Fifteen antibody variants against a DUF2007 domain protein, residue by residue

The target here is a DUF2007 domain-containing protein from Bacteroidota, and the binder is an antibody Fv, one heavy-chain and one light-chain variable domain. All the structures are models, and every statement about binding is a prediction based on how the modelled interface scores, not a measurement. Residues are numbered sequentially along each chain.

Target sequence: MENDWVKIFEYADEVKCEMARQLLEDDDIESVVLNKKDRAYGFGELELYVMRDKVILAKQILKEFKP

Starting design, heavy chain then light chain: VH: QVQLQESGPGLVKPSETLSLTCTVSGGSDSGVLIEYGWIRQPPGKGLEWIGSIRLTGRTNYNPSLKSRVTISVDTSKNQFSLKMNSMTAADTAVYYCARLDYIFGGLRNRRRQKYFAYWGQGTLVTVSS VL: QSALTQPPSVSGAPGQRVAISCTGSSAVNLSGYDVHWYQQLPRTAPKLLIYGSSERASGVPDRFSGSQSGTSASLVITGLQPEDEADYFCQSRGSNPKVLVFGTGTKVTVL

A model of the two together, with the target as the first chain:
């Protein structure tokens, strides 16, 4: 059983990351955000992870997402 | 321009199953985010959402109807369908199919909001006792 | 049954302003969620009028406007025309975000 968390996208914008998470949640794809941003200056990325068995569908959903 | 057309019998006997099909034409359908829905309206009354389906097959149903509703999609025919079991006189209504769209709006957190962008003309289904 | 509450009817003379409220309940909380509006002309299917609380759908005259404040939303028709005589429905989501809920409907009568 090879079901682990896989990074699928990175976002600089916290609002866009949350929008992406909401699209995945609508298809019952659980996601986790790892915040790599510098707290003082906001540099860096938010990393979005899904379980391995959801990667293909999640990536397809987020390619259609255009904000 | 997307167009939707309902088809199916206009008369259903009590306790039997309603089966309706919606044929989609005139639009570019190419994504997993495309979503269709069914809505009904008893004569002279308001609108009730029945359920929706994504092209992936993922469904959502009105909790009050969920136990007797099945929505399915056939992308090869550009069709989706509604089955509703155990029909009664209270189920007499005009049945609409629709295509949903969405925005990220709302006053806080920019939450995803779905709405019915395109509607079919509707088909009257009468349940005769 | 969960529904958004609307007045059953409103009326106005040609040229006047009418407003239609859409109010949530304990079962359907509008705070933080957009409200969409549909017009249903007699013997026709509903059509999208306003989405995202205030965005007009394509082809909708600017005399139609929508707004939202707290737990209530409003559709306003200014310069009321005879062809605006129709039923109007609001729609949002339920407490479960995957559930969609319509308002009770408002008949607009042009006097």
């Amino acid at each position: 059983m090879e079901n682990d968390w896989v990074k699928i996208f990175e976002y600089a914008d916290e609002v866009k990351c949350e929008m992406a998470r909401q699209l995945l949640e609508d298809d019952d794809i659980e996601s986790v955000v790892l915040n790599k941003k510098d707290r003082a200056y906001g540099f860096g990325e938010l990393e979005l992870y899904v379980m391995r068995d959801k990667v293909i569908l999640a990536k397809q959903i987020l390619k259609e997402f255009k904000p | 321009q997307v167009q939707l057309q309902e088809s199916g019998p206009g008369l259903v006997k009590p306790s039997e199953t309603l089966s309706l099909t919606c044929t989609v034409s005139g639009g570019s359908d190419s994504g997993v985010l495309i979503e269709y829905g069914w809505i009904r309206q008893p004569p002279g009354k308001g609108l009730e959402w029945i359920g929706s389906i994504r092209l992936t097959g993922r469904t959502n149903y009105n909790p009050s109807l969920k136990s007797r509703v099945t929505i399915s999609v056939d992308t090869s025919k550009n069709q989706f369908s509604l089955k509703m079991n155990s029909m009664t006189a209270a189920d007499t209504a005009v049945y609409y199919c629709a295509r949903l769209d969405y925005i990220f709006g709302g006053l806080r957190n920019r939450r995803r909001q779905k709405y019915f962008a395109y509607w079919g003309q509707g088909t009257l289904v009468t349940v005769s006792s | 049954q969960s529904a958004l509450t609307q007045p059953p009817s409103v009326s106005g003379a040609p040229g006047q302003r009418v407003a239609i409220s859409c109010t949530g309940s304990s079962a359907v909380n509008l705070s933080g969620y957009d409200v969409h509006w549909y017009q249903q002309l007699p013997r026709t299917a509903p059509k999208l009028l306003i989405y995202g609380s205030s965005e007009r759908a394509s082809g909708v005259p600017d005399r139609f406007s929508g707004s939202q404040s707290g737990t209530s939303a409003s559709l306003v028709i200014t310069g009321l025309q005879p062809e605006d005589e129709a039923d109007y429905f609001c729609q949002s989501r339920g407490s479960n975000p995957k559930v969609l809920v319509f308002g009770t409907g408002t008949k607009v009568t042009v006097l």

The starting design sits mostly through its heavy chain on two helical stretches of the target. Heavy-chain Tyr102 and Phe104 cover a greasy patch of target Met19, Leu23 and Phe65. Nearby, the target is strongly acidic: heavy-chain Arg54, Arg112 and Lys114 form salt bridges with target Asp26, and Arg54 also reaches Asp27. Heavy-chain Arg58 and light-chain Lys98 pair with target Asp28. Heavy-chain Val32 and Leu33 lie against the target's second helix, around Ile61 and Glu64. One oddity is heavy-chain Glu35, whose negative charge sits close to that of target Asp26.

The first variant carries the heavy-chain mutation R54K, and it is expected to be a stronger binder than the starting design. Arg54 forms salt bridges with target Asp26 and Asp27; Lys54 keeps both and also lies against Asp27. Elsewhere, the backbone of heavy-chain Arg110 gains a hydrogen bond to target Gln22. Both side chains are positive, so the charge match is unchanged, and the closer fit on Asp27 may be what helps. R54K is carried forward as the current lead.

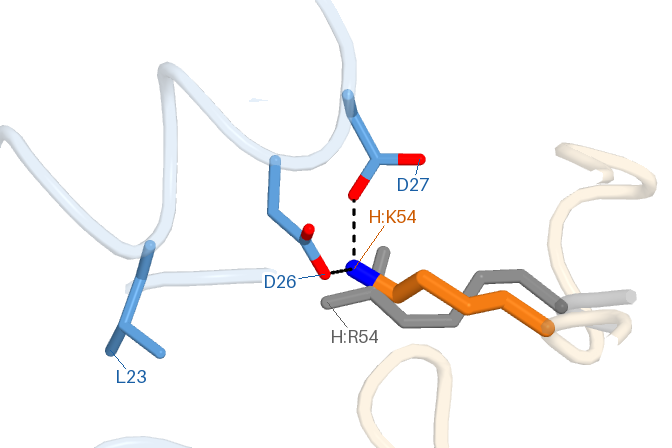
Close-up of heavy-chain R54K with target Leu23, Asp26 and Asp27; the old side chain is gray, the new one orange and the target's residues blue. Each close-up shows one of several predicted models, with close polar atoms joined by dashes; the discussion ignores those that don't recur across predictions.

Next comes heavy-chain Y102R, and the modelled interaction gets much weaker. In the current lead, Tyr102 rests on target Leu23. The model can't place Arg102 reliably, so that contact can't be counted on. A likely reason is that a charged side chain is a poor partner for a greasy leucine. Tyr102 stays.

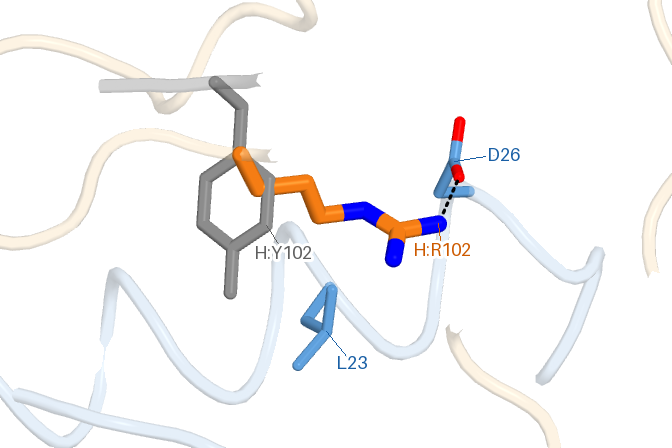
Close-up of heavy-chain Y102R with target Leu23 and Asp26.

Heavy-chain V32I is predicted to bind about as tightly as the current lead. Val32 touches target Gln60, Ile61 and Glu64, and its backbone hydrogen-bonds to Glu64. Ile32 keeps the hydrogen bond and the contacts with Gln60 and Ile61, but no longer lies against Glu64. Farther off, heavy-chain Arg111 gains a salt bridge with target Glu25, while Arg110 loses its contact with Val15. The two side chains are similar in size and greasiness, which probably explains the small effect. The current lead keeps Val32.

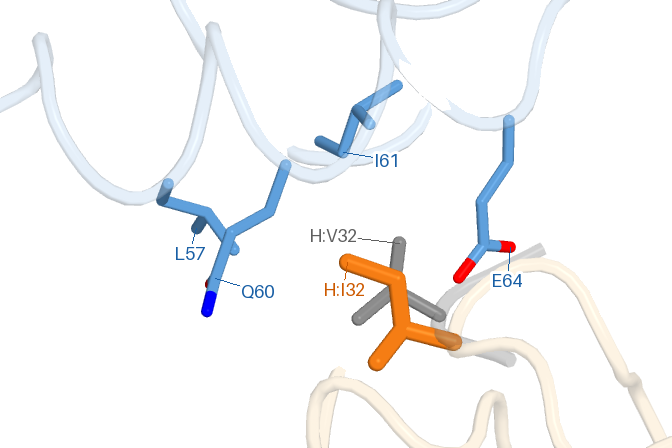
Close-up of heavy-chain V32I with target Leu57, Gln60, Ile61 and Glu64.

With heavy-chain F104Y, the variant is expected to be a weaker binder than the current lead. Phe104 covers target Met19, Gln22, Leu23 and Phe65. Tyr104 holds on to Met19 and Phe65, and its side chain adds a hydrogen bond to the backbone of Met19, but it gives up Gln22 and Leu23. Heavy-chain Tyr102 also loses Leu23, though Leu33 now reaches it. The added hydroxyl probably suits this greasy patch less well than plain phenylalanine. F104Y is not kept.

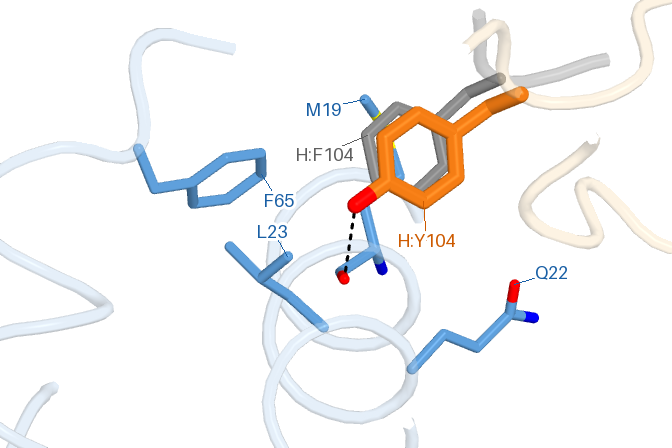
Close-up of heavy-chain F104Y with target Met19, Gln22, Leu23 and Phe65.

Three heavy-chain mutations come together in the next variant: R58N, Y102F and R111L. The set is predicted to bind more tightly than the current lead. Arg58 has a salt bridge with target Asp28; Asn58 replaces it with a hydrogen bond to Asp28 and a contact with Asp27. Phe102 sits on Leu23 just as Tyr102 does, and residue 111 only grazes Gln22 either way. The clearest change is at position 58, where a smaller polar side chain may fit better, but nothing here separates the three contributions. All three mutations enter the current lead.

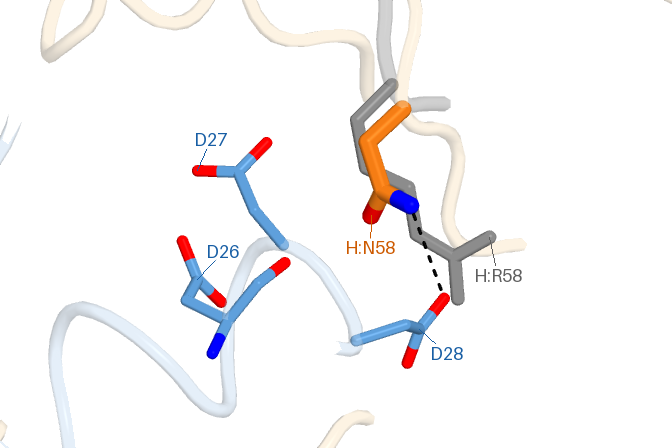
Close-up of heavy-chain R58N with target Asp26, Asp27 and Asp28.

Heavy-chain F104R makes the modelled interaction much weaker. Where Phe104 covers Met19, Gln22, Leu23 and Phe65, Arg104 only brushes Met19 and Phe65. Losses spread outward: heavy-chain Thr56 and Asn58 come off target Asp27, and the backbone of Arg110 drops its hydrogen bond to Gln22. Light-chain Lys98 does gain a side-chain hydrogen bond to the backbone of Asp26. The plausible cause is a charged group sitting where the target offers mainly greasy surface. The current lead stands.

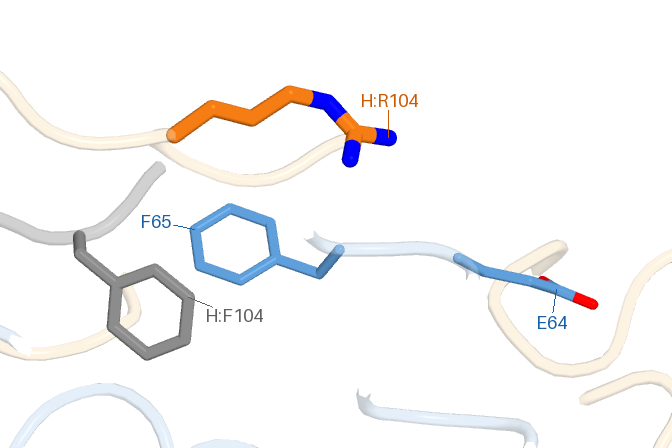
Close-up of heavy-chain F104R, with the old binder laid onto the new pose, and target Glu64 and Phe65.

Another triple follows, heavy-chain N60D, F102I and F104W, and it is expected to be a weaker binder than the current lead. Trp104 keeps all four of Phe104's contacts: Met19, Gln22, Leu23 and Phe65. Ile102, however, has no lasting contact with the target, whereas Phe102 rests on Leu23. Asp60 brings a negative charge near target Asp26, which Asn60 merely grazes. Heavy-chain Lys54 shifts too, losing its salt bridge with Asp27 but gaining contact and a side-chain hydrogen bond at Asp26, where light-chain Lys98 gains one as well. The lost contact and the like charges are both reasonable suspects, but the mutations aren't tested apart. None is kept.

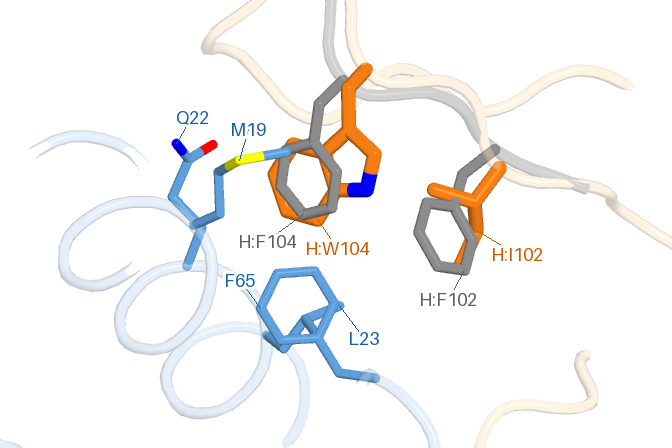
Close-up of heavy-chain F104W and F102I with target Met19, Gln22, Leu23 and Phe65.

Heavy-chain L111N leaves the predicted binding about level with the current lead. Leu111 touches target Gln22 only lightly, and so does Asn111. With so little contact to begin with, swapping a greasy side chain for a polar one probably has little to act on. Leu111 remains.

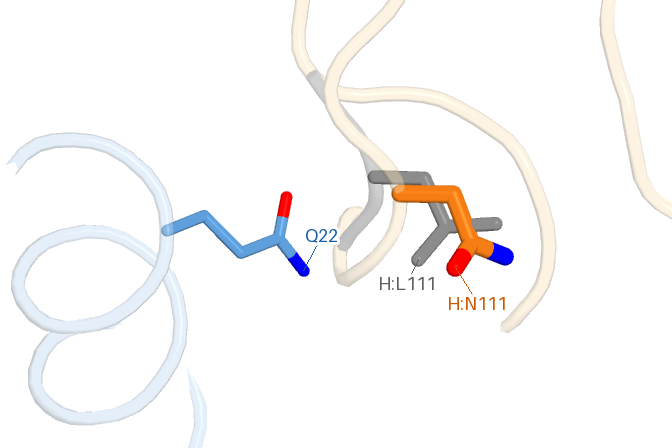
Close-up of heavy-chain L111N with target Gln22.

The next variant combines heavy-chain K54Y and N58R with light-chain K98R, and it is predicted to bind far more weakly than the current lead. Lys54 has salt bridges with target Asp26 and Asp27, Asn58 a hydrogen bond to Asp28, and light-chain Lys98 a salt bridge with Asp28. None of the three replacements is placed reliably, so all of those contacts are in doubt. Tyr54 has no positive charge to offer the aspartates, which may contribute, but the blame can't be divided. The current lead is unchanged.

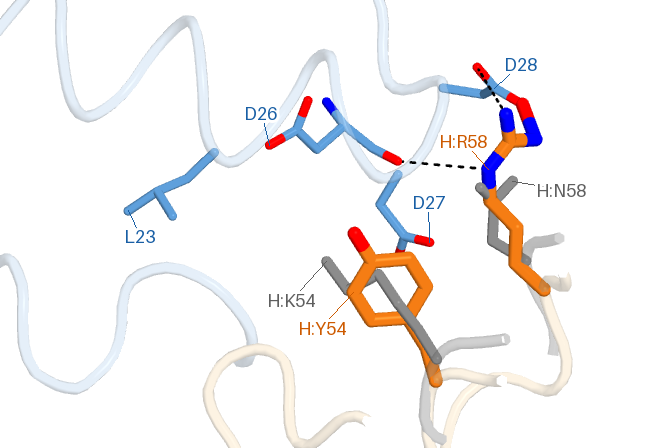
Close-up of heavy-chain N58R and K54Y with target Leu23, Asp26, Asp27 and Asp28.

Heavy-chain R112L is expected to be a stronger binder than the current lead. Arg112 has a salt bridge with target Asp26, and Leu112 gives it up. What survives is the backbone hydrogen bond to Gln22 and the contact with Leu23 and Asp26. A greasy side chain probably suits Leu23 better, while heavy-chain Lys54 and Lys114 still answer the charge on Asp26. R112L joins the current lead.

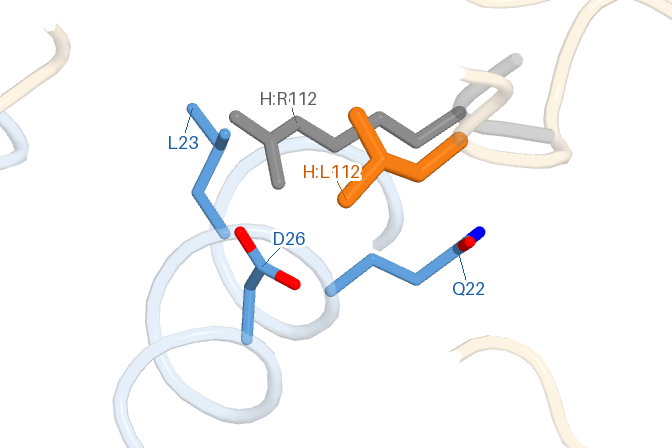
Close-up of heavy-chain R112L with target Gln22, Leu23 and Asp26.

With heavy-chain K114G, the modelled interaction gets far weaker. Lys114 forms a salt bridge with target Asp26; Gly114 has no side chain to do so, and the model doesn't place it with confidence. Losing a positive charge beside an acidic residue is the simplest explanation. Lys114 is retained.

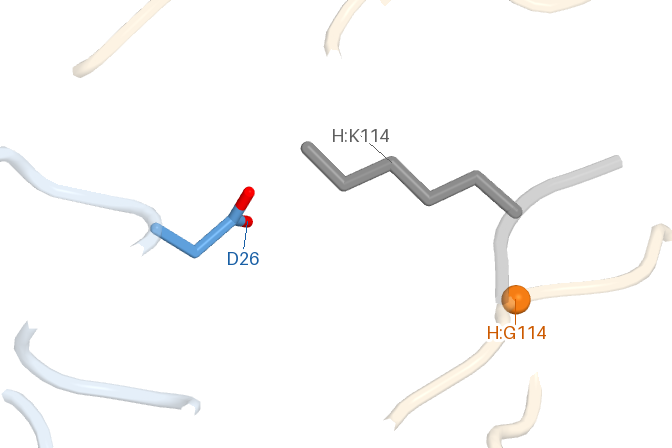
Close-up of heavy-chain K114G with target Asp26.

Heavy-chain R110K is predicted to bind about as well as the current lead. Arg110 lies against target Val15, and its backbone hydrogen-bonds to Gln22. Lys110 does both and also touches Met19. The charge is the same and the backbone bond doesn't depend on the side chain, so a near tie is unsurprising. The current lead keeps Arg110.

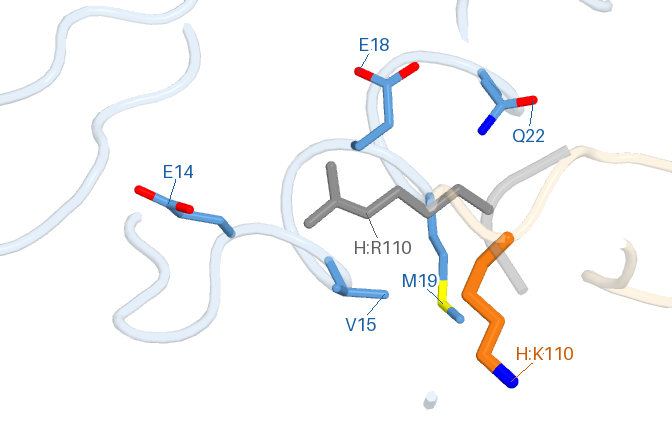
Close-up of heavy-chain R110K with target Glu14, Val15, Glu18, Met19 and Gln22.

Heavy-chain R108Q also comes out roughly even with the current lead. Neither Arg108 nor Gln108 has a lasting contact with the target, so losing the positive charge here probably matters little. Arg108 stays.

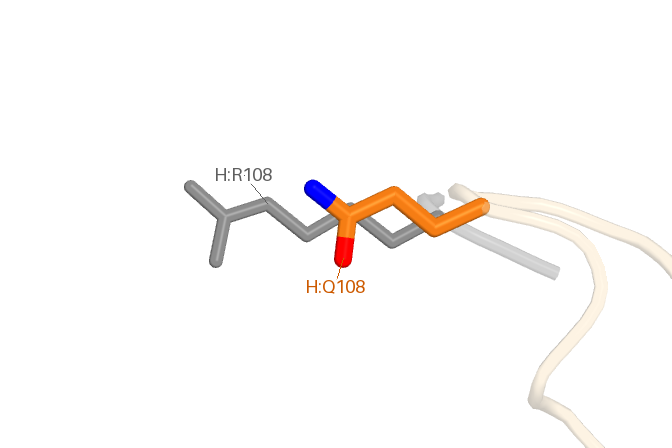
Close-up of heavy-chain R108Q, with no target residue close enough to be drawn.

Heavy-chain F104L is expected to be a much weaker binder than the current lead. Phe104 covers target Met19, Leu23 and Phe65, while Leu104 reaches only Met19. Heavy-chain Asn58 also loses its contact with Asp27, and Arg110 its contact with Val15. Leucine is greasy, but it is smaller and has no aromatic ring, so it probably can't cover the same patch. Phe104 is kept.

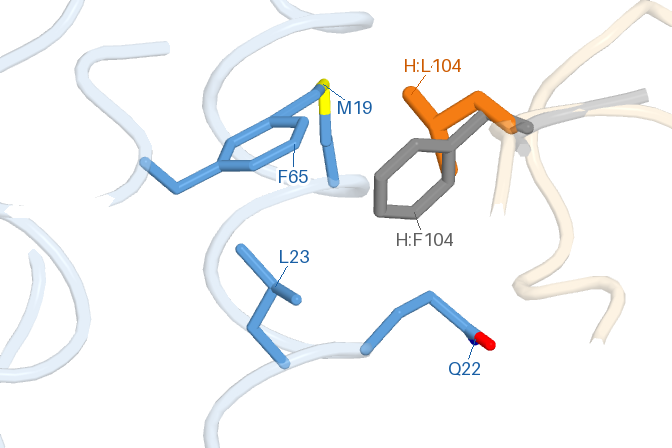
Close-up of heavy-chain F104L with target Met19, Gln22, Leu23 and Phe65.

Heavy-chain L112F is predicted to bind about as tightly as the current lead. Phe112 keeps the backbone hydrogen bond to Gln22 and the contacts with Leu23 and Asp26, and adds Gln22. Nearby, heavy-chain Val32 gains Leu57 and Phe102 gains Phe65. These extra contacts bring no clear predicted benefit, and the contacts don't show why. Leu112 remains.

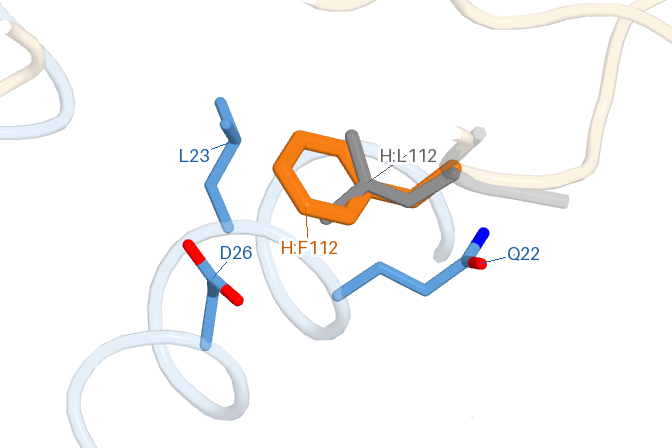
Close-up of heavy-chain L112F with target Gln22, Leu23 and Asp26.

The overall best is therefore the variant that introduced R112L, which also carries R54K, R58N, Y102F and R111L, all on the heavy chain. It is expected to be a far stronger binder than the starting design, though the model is only moderately confident in its interface.

Final design, heavy chain then light chain: VH: QVQLQESGPGLVKPSETLSLTCTVSGGSDSGVLIEYGWIRQPPGKGLEWIGSIKLTGNTNYNPSLKSRVTISVDTSKNQFSLKMNSMTAADTAVYYCARLDFIFGGLRNRLLQKYFAYWGQGTLVTVSS VL: QSALTQPPSVSGAPGQRVAISCTGSSAVNLSGYDVHWYQQLPRTAPKLLIYGSSERASGVPDRFSGSQSGTSASLVITGLQPEDEADYFCQSRGSNPKVLVFGTGTKVTVL

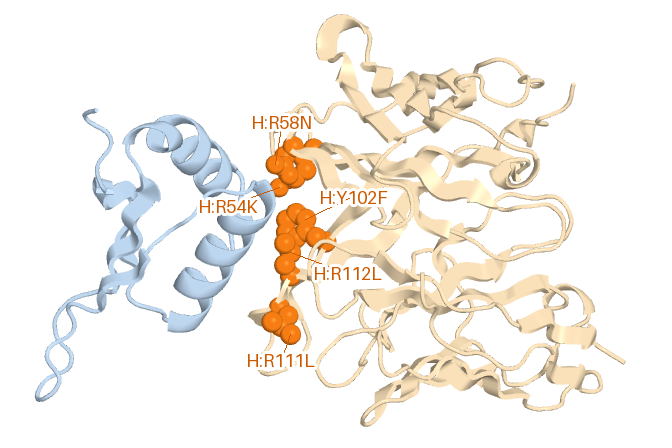
The whole final complex, with the target pale blue, the binder pale orange and the side chains that differ from the start shown as orange spheres.

So what does this target want from a binder? The predictions favor a greasy, aromatic centre ringed by positive charge. Heavy-chain position 104 is the most demanding: phenylalanine does best over Met19, Leu23 and Phe65, tyrosine is weaker, and leucine and arginine are much weaker. Tryptophan was tried only alongside other mutations, so it remains open. Position 102 favors an aromatic side chain on Leu23 and should not be arginine; isoleucine looks doubtful, but only from a combined variant. Position 112 does better with leucine or phenylalanine than with arginine.

Around that centre, the predictions favor lysine at heavy-chain positions 54 and 114, facing Asp26, with Asp27 also in reach of 54. Asparagine at 58 looks suitable near Asp27 and Asp28, though it was never tested alone. Light-chain Lys98 also serves this acidic edge, but its own share is unknown. Avoid removing the charge at 114, and be wary of adding negative charge near Asp26. Positions 32 and 110 accept close relatives, and 108 and 111 tolerate a change of character, so they offer little to gain from the swaps tried here.